# Side-chain changes in a minibinder against a DinB-like protein

The surface that the binder covers on its target, a DinB-like domain-containing protein from Paenibacillaceae, runs along a helix and onto neighbouring loops and a short strand. The helix mixes hydrophobic residues with lysine and arginine, while the loops contribute prolines and polar side chains. The binder is a helical protein of 83 residues. All structures and binding outcomes here are computed from models, not measured.

Target sequence: MDDFNKYLSTTRENLLNEISFLNDDEFNRTFETSMWSIAQVCHHLLKTENLFRKAILFGIKQKILSKTERQPIEIVLDKSVKYQAPQISEPDSGPFQVSQIIQLLSESRIKLMDVLVKIEDKSIVEEIAVNHPRFGNLPLDQWIELLYLHEQRHTEQIKDLKALL

Starting binder sequence: QKLTEEQKEELKKLAEKIFAAGGKDDELFQEFMKNFGEFAKEAAKKIEEADDDEEFDKLLDKADDALLIIFGVVLLAMFRNFQ

In silico complex, binder last:
């Protein structure tokens, strides 16, 4: 659990460092019709964190132990592979304020940490799995890892977008 | 709304196939929506509208095994097109 807190905090801090000094025009700037703005990437991250939190809470509550192997979630960091966002996690069009999104991300992280504190026994995160459409039976510890790896991937996307400003 | 014992058995068998296919078999999802769509739509709505994790937690605590299976399939559907 302490390692999850470290990585979640580190990836969140890196994300906030990339967006905190943008003005709202830069934050919402669109470059191509097929590309999300920085604001939309952040809103997608918010929606994804909320959905992952519910999947983790569901896993804790289903009370069914499922031994499963770890899955190769590191491939989410490979920028050469493109994915479509699930419809539920597609961002709203905006515009968004930087301060608004930072506050929403903070509120979301508080809720996530409240769910994670319910996992007092570290063995339970390796023994319970929730099905993921790409990775199959994914243990709860890897749902947490996937969450911060996904945020890391999108922080790199934000850096790329900032280079276009 | 409650499922009959026959519907619960059909749901369990279908969910096992859906999970074994990793959620990638569109025909199985279409069969699920055909037979359990009202329950699935209600479950999806509750998942999306749960602003408070305590409210969502209580929803899960009250759910019988069949409803938990429906929640699992719906969550899998929500994550399909992973990015």

Each trial changes the running best, initially the starting binder, and is compared with it.

## Trial 1: D61Q

D61Q is predicted to be tolerated. In the binder's third helix, D61 forms a salt bridge with target K61, whereas neutral glutamine only grazes that lysine. The ion pair appears dispensable, perhaps because binder D57 also pairs with K61. The starting binder remains the running best.

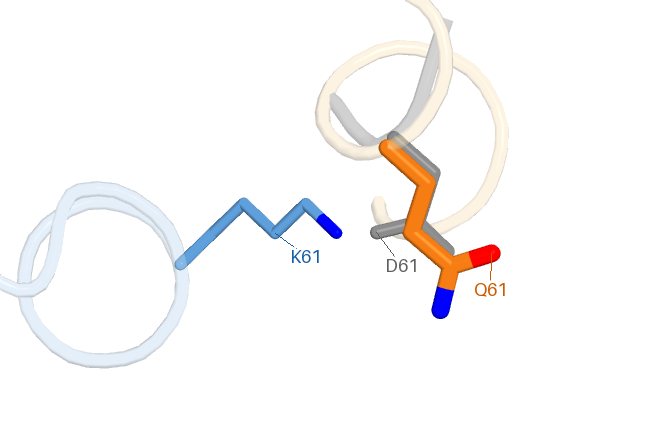
D61Q beside target K61, with the old side chain in gray, the new one in orange and the target in blue. These views use one predicted model apiece and draw its polar contacts as dashes; the description keeps to bonds found in a majority of the models.

## Trial 2: K24M/N81Y/F82L

Predicted affinity is essentially unchanged by K24M/N81Y/F82L. In a binder loop, methionine rests against target P133, which lysine only brushed. In the fourth helix, tyrosine extends the contact of position 81 from target Q84 to the whole Y83–P86 stretch, while L82 loses the faint contacts of phenylalanine. The added packing brings no net gain, and the set is dropped.

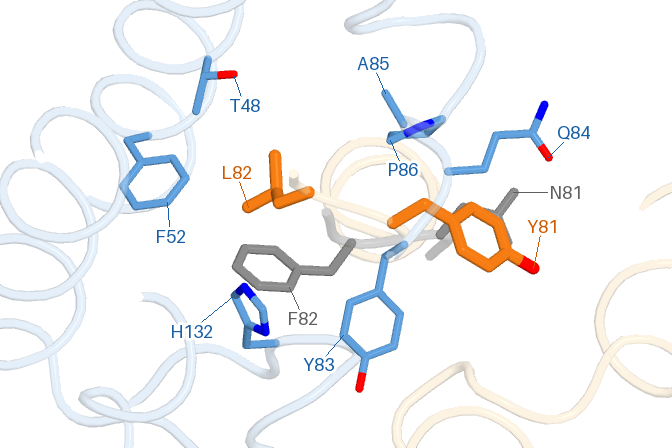
N81Y and F82L, with target Y83, Q84, A85 and P86 among the residues drawn.

## Trial 3: E48N

E48N leaves predicted binding about where it was. Glutamate in the binder's second helix lies against target I88, and the shorter asparagine only skims I88 and K54. Neither the charge nor the reach of E48 seems to matter much. The change is not kept.

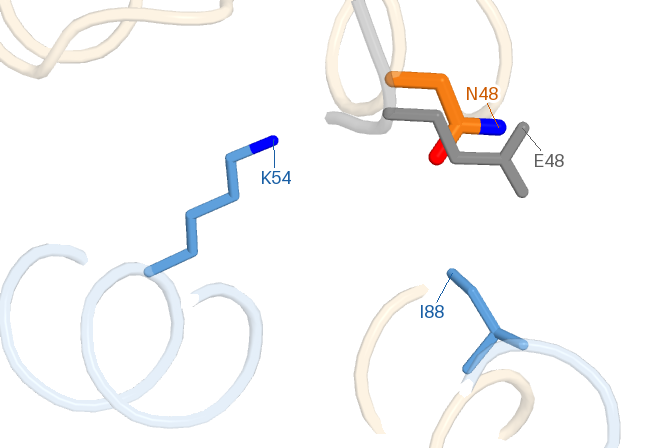
E48N with target K54 and I88.

## Trial 4: F79I

The models predict that F79I is tolerated. From the fourth helix, F79 reaches a hydrophobic cluster of target L51, F52, A55, P133 and W143. Isoleucine retains only P133 and W143, suggesting that a smaller nonpolar side chain suffices here. The running best keeps F79.

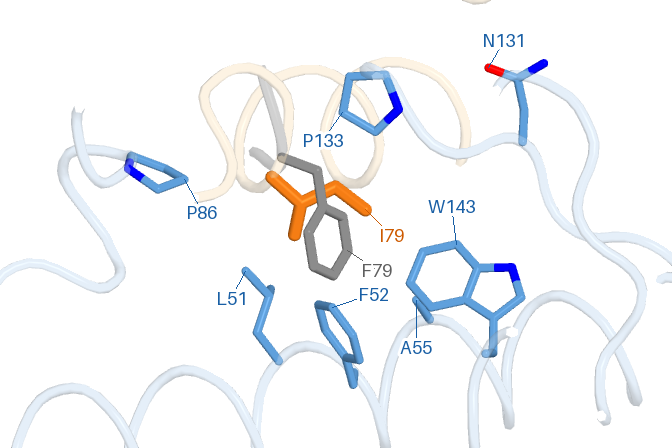
F79I among target residues including L51, F52, A55, P133 and W143.

## Trial 5: I47Q/L75I/R80S

I47Q/L75I/R80S is predicted to impair binding severely. Beforehand, the backbone of binder I47 hydrogen-bonds to target K54, L75 lies against target F58, and R80 brushes target P86 and P133. The variant cannot be placed reliably on the target, so its contacts offer no explanation. A polar residue at 47 or a β-branched one at 75 could disturb helix packing, but neither is isolated. The set is discarded.

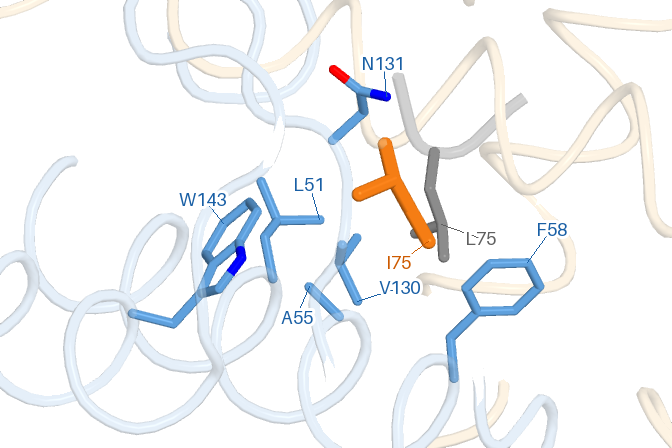
L75I with target residues including L51, A55, F58 and W143.

## Trial 6: I47V

I47V has no appreciable effect on predicted affinity. Valine preserves the hydrogen bond from this second-helix position to target K54, as expected for a bond made by the binder's backbone. The extra carbon of isoleucine seems unnecessary, and the running best is unchanged.

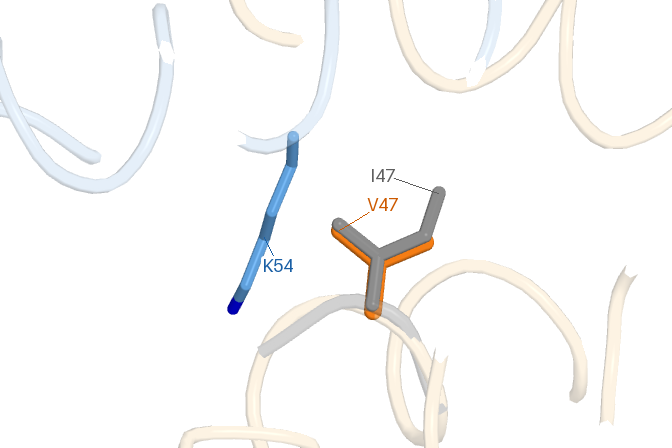
I47V beside target K54.

## Trial 7: L76F

With L76F, predicted affinity increases greatly. Leucine and phenylalanine at this fourth-helix position meet the same target residues, N131, H132 and P133. The broad, flat ring probably covers this strand and the adjoining proline more fully. Neighbouring binder L75 also gains contact with target A55, which may reflect closer seating of the helix. L76F is carried forward in the new running best.

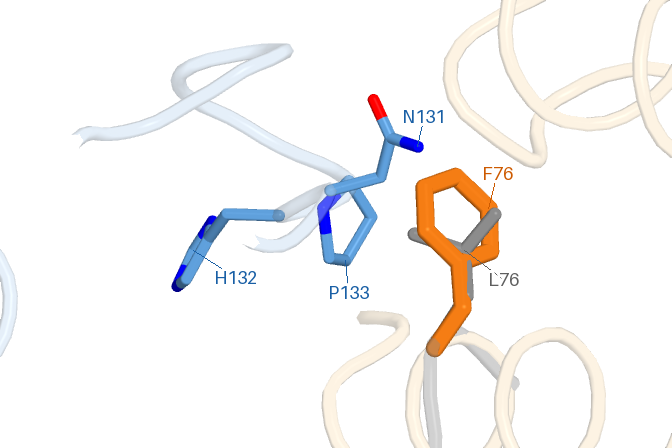
L76F against target N131, H132 and P133.

## Trial 8: D53A/D61S/G72L

D53A/D61S/G72L is predicted to be very damaging. In the third helix, alanine gives up the salt bridges of D53 with target R53 and K54, and serine gives up that of D61 with target K61. Leucine at 72 meets target F58, but binder F71 loses F58 and binder L75 loses A55.

Stripping acids from opposite a basic surface is a plausible cause, although D61 alone was replaceable in trial 1. Crowding by L72 could also contribute. None of the changes is kept.

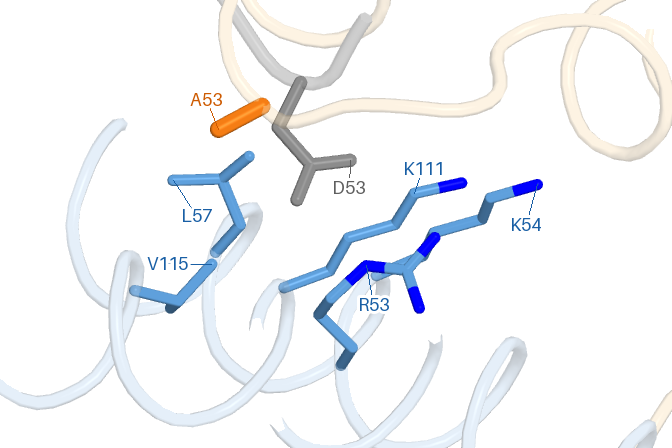
D53A with target R53, K54, L57, K111 and V115.

## Trial 9: F19M/D53Q/E54R

Predicted affinity decreases with F19M/D53Q/E54R. In the first helix, methionine maintains the contact of F19 with target N131. Q53 abandons the salt bridges to target R53 and K54 and lies against target D114 and V115. Binder position 54 makes no lasting contact as either residue, but its charge reversal could be unfavourable near a basic surface. The shared loss of D53 in trials 8 and 9 suggests, without proving, that this acid matters. The running best stands.

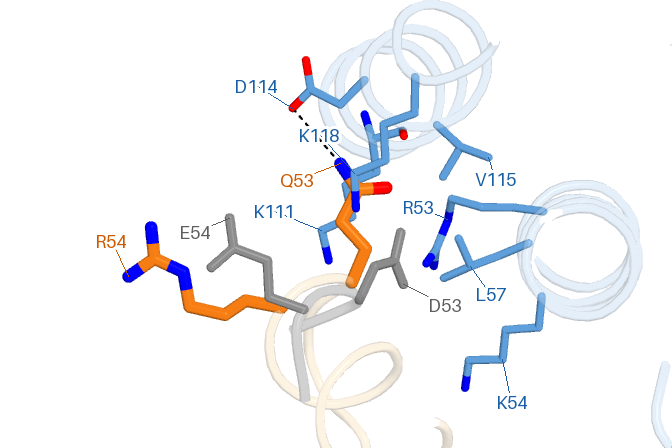
D53Q and E54R, with target R53, K54, D114 and V115 among the residues drawn.

## Trial 10: M78Q

A large decrease in predicted affinity follows M78Q. Both side chains reach from the fourth helix to target L51 and I88, so the difference probably lies in their chemistry. Methionine suits these aliphatic partners, whereas an amide sheds water without finding hydrogen bonds among them. Binder D53 also loses its salt bridge with target K54, and binder L75 its contact with A55. M78 is retained.

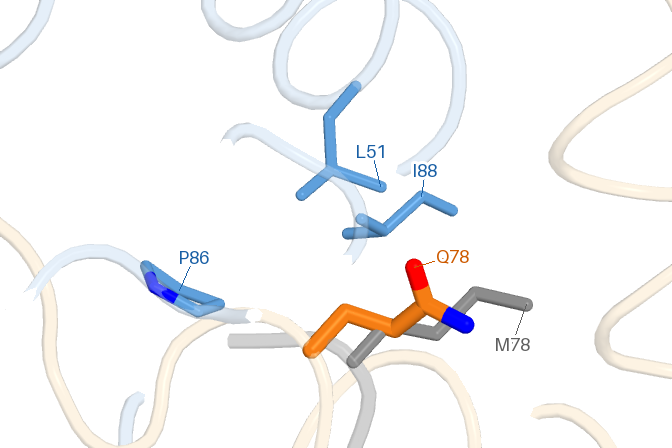
M78Q with target L51, P86 and I88.

## Trial 11: F56W/F76I/F79D

F56W/F76I/F79D is predicted to impair binding strongly. In the third helix, tryptophan keeps target K54 and L57, adds F58 and hydrogen-bonds to the K54 backbone. However, I76 loses target H132, and D79 holds only P133 from the hydrophobic cluster. A carboxylate in that cluster and removal of the ring favoured in trial 7 are both likely costs, masking whatever W56 does. The set is dropped.

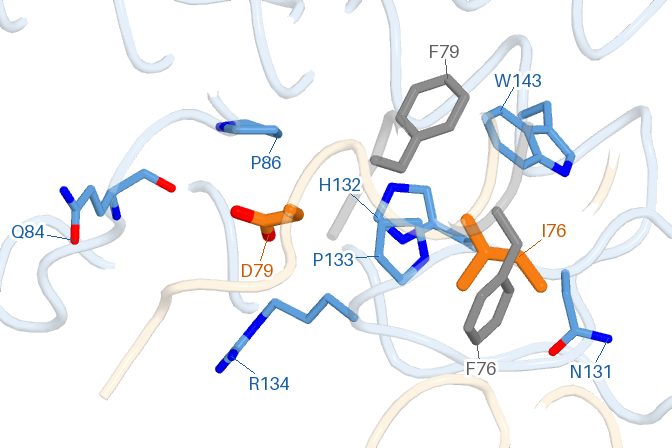
F79D and F76I near target residues including N131, H132, P133 and W143.

## Trial 12: L60I/M78E/F79Y

For L60I/M78E/F79Y, predicted affinity decreases sharply, and the binder shifts on the target. I60 keeps the contacts of leucine with target F58 and K61. E78 gains hydrogen bonds to target S89 but puts a charge beside L51 and I88. Y79 keeps target W143 and gains L146 while losing the rest of the cluster. The result fits a nonpolar preference at 78, though the tyrosine hydroxyl may share responsibility. The running best is unchanged.

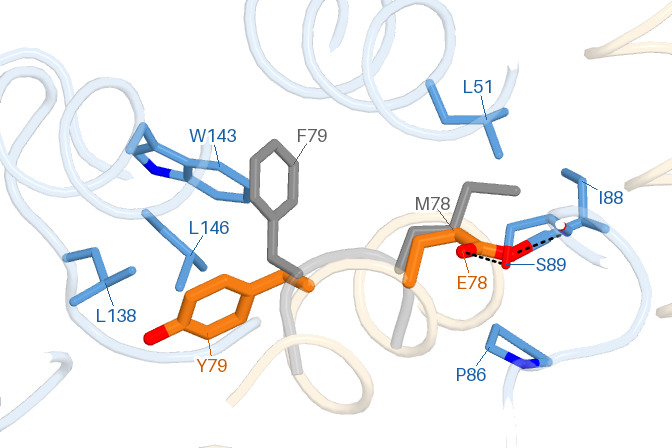
F79Y and M78E with target residues including L51, I88, S89, W143 and L146, the old binder overlaid on the new pose.

## Trial 13: F19L/E48R/L68P

The prediction for F19L/E48R/L68P is a large impairment of binding. L19 still meets target N131, R48 still meets target I88, and P68, like leucine, only grazes target F58. These contacts explain little, yet the binder shifts. Proline lacks the backbone amide hydrogen used in helical bonding and may distort the fourth helix, while R48 adds positive charge near target K54. The set is not adopted.

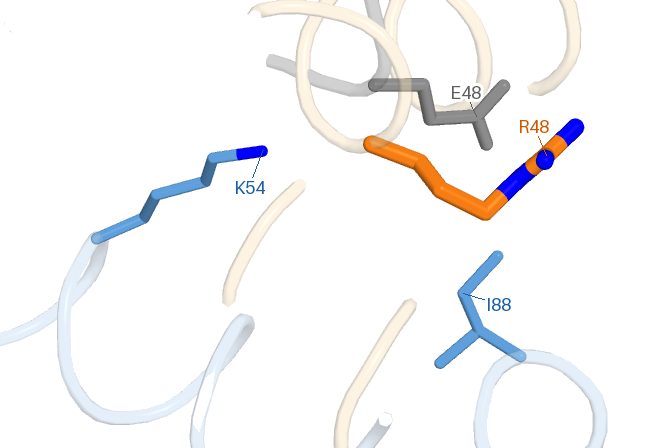
E48R with target K54 and I88.

## Trial 14: D51S/F79S/F82Y

D51S/F79S/F82Y is predicted to be highly damaging. In a binder loop, S51 makes a backbone hydrogen bond to target K111, which D51 only brushed. Y82 loses the faint contact of phenylalanine with target Q84. S79 retains target P133 and W143 but loses L51, F52 and A55. Isoleucine kept the same partners without penalty in trial 4, so serine's small size and polarity may matter more than which residues it touches, though it is not tested alone. The changes are discarded.

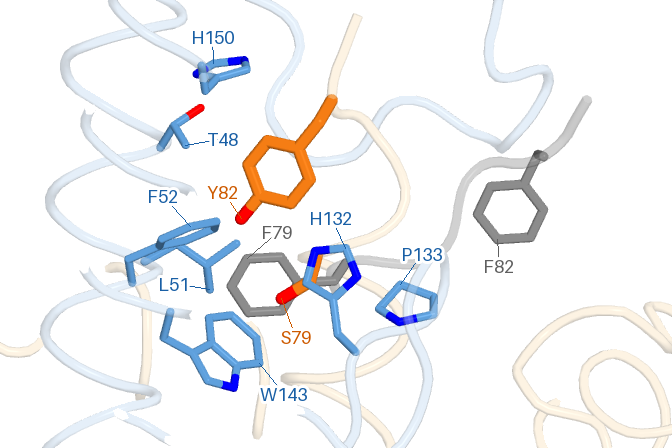
F79S and F82Y with target residues including L51, F52, P133 and W143.

## Trial 15: L68F/F79I/F82L

L68F/F79I/F82L is predicted to improve binding. Where L68 only grazed target F58, phenylalanine lies against F58, K61 and Q62. I79 holds target L51, P133 and W143, giving up F52 and A55. L82 settles against target K47, T48 and L51, whereas F82 merely brushed Q84.

The fourth helix thus gains packing at both ends, and the smaller residue at 79 may make room for L82. F79I and F82L each appeared in neutral trials on the starting binder, but L68F is never tested alone, so credit stays with the combination. All three changes enter the running best.

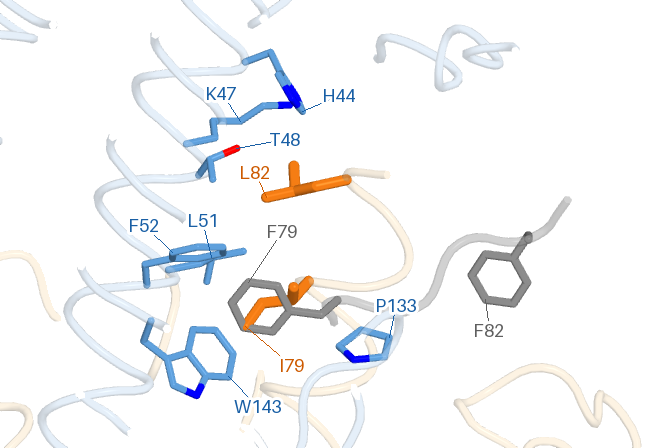
F79I and F82L with target residues including K47, T48, L51, P133 and W143.

## Trial 16: G72Y

G72Y is predicted to be tolerated, with no clear gain. Glycine in the fourth helix scarcely reaches target F58, while tyrosine contacts F58, V130 and N131 and hydrogen-bonds to N131. The position evidently has room for bulk, but the contacts do not explain why filling it brings no predicted benefit. G72 stays.

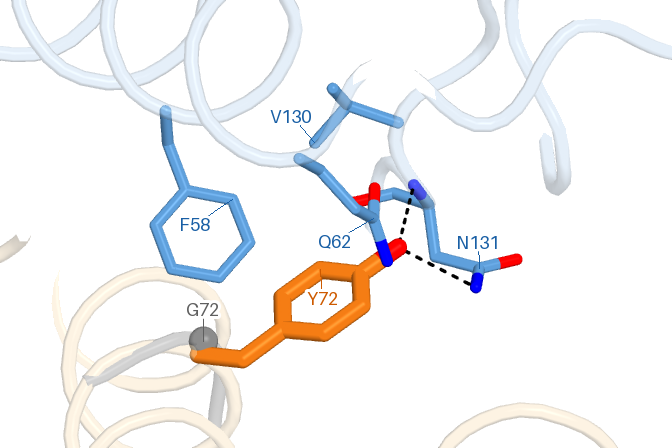
G72Y with target F58, Q62, V130 and N131.

## Trial 17: D57V/L82V/Q83Y

Predicted affinity decreases for D57V/L82V/Q83Y. V57 still touches target K61 but offers it no opposite charge. The shorter V82 loses target K47, T48 and L51, and tyrosine at the binder's C-terminus loses the hydrogen bond of Q83 to target H132. A looser hold at the end of the fourth helix is a reasonable inference, although the changes are not separated. None is kept.

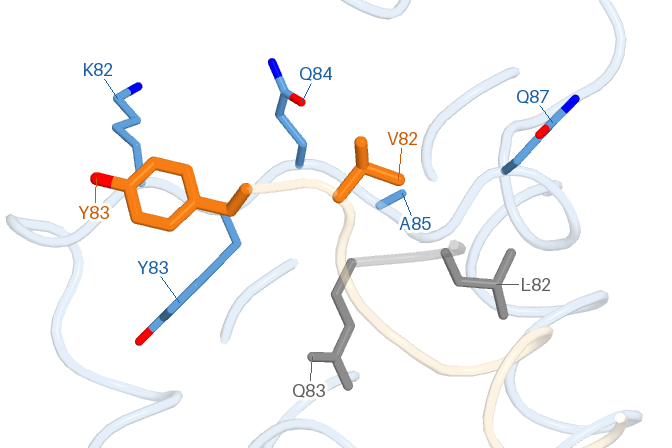
L82V and Q83Y near target residues including Y83, Q84 and A85, the old binder overlaid on the new pose.

## Trial 18: E48D/A50S/N81Q

E48D/A50S/N81Q makes little difference to predicted binding. D48 loses the faint contact of glutamate with target K54, and position 81 has no persistent partner before or after. In the binder loop, S50 keeps the backbone hydrogen bond to K54 and adds another through its hydroxyl, which may gain little over bonding to water. The running best stands.

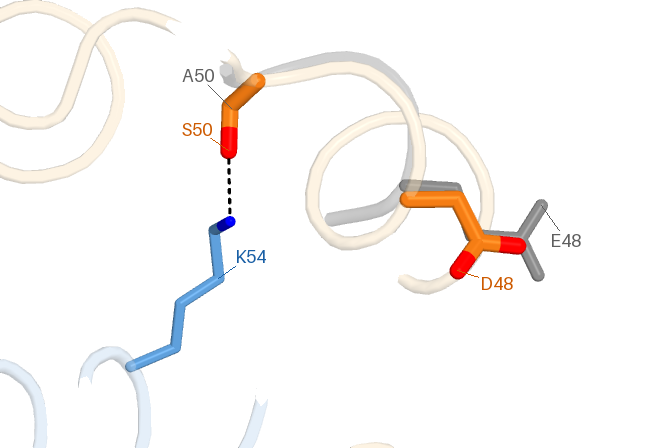
A50S and E48D with target K54.

## The resulting design and the target's preferences

The best design overall is that of trial 15, carrying L68F/L76F/F79I/F82L. Its interface is modelled with confidence, and its predicted affinity is far higher than that of the starting binder.

Final binder sequence: QKLTEEQKEELKKLAEKIFAAGGKDDELFQEFMKNFGEFAKEAAKKIEEADDDEEFDKLLDKADDALFIIFGVVLFAMIRNLQ

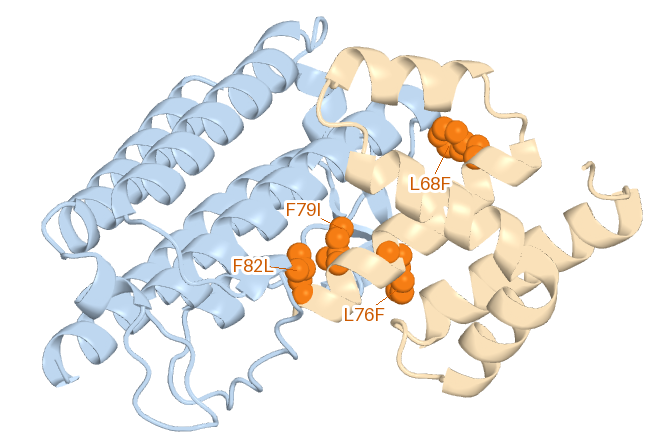
The final complex, with the target in pale blue, the binder in pale orange and the changed side chains as orange spheres.

The predictions favour a hydrophobic face on the binder's fourth helix. The clearest preferences are an aromatic ring at 76 against target N131–P133 and nonpolar methionine at 78 beside target L51. Position 79 accepts phenylalanine or isoleucine against target P133 and W143. With I79, the models favour F68 near target F58 and L82 against target K47, T48 and L51, while binder F71 and L75 also cover F58.

Along the target's basic helix, binder F56 and L60 supply packing, and the backbone at 47 and 50 bonds to target K54. An acid at binder 53, facing target R53, appears worth keeping, whereas positions 48, 61 and 81 are more permissive.

The predictions argue against a polar side chain at 78 and, on evidence from combined changes only, against polar or charged residues at 79, proline at 68 and shortening L82. Extra contacts at 50, 72 or 81 bring no evident predicted gain.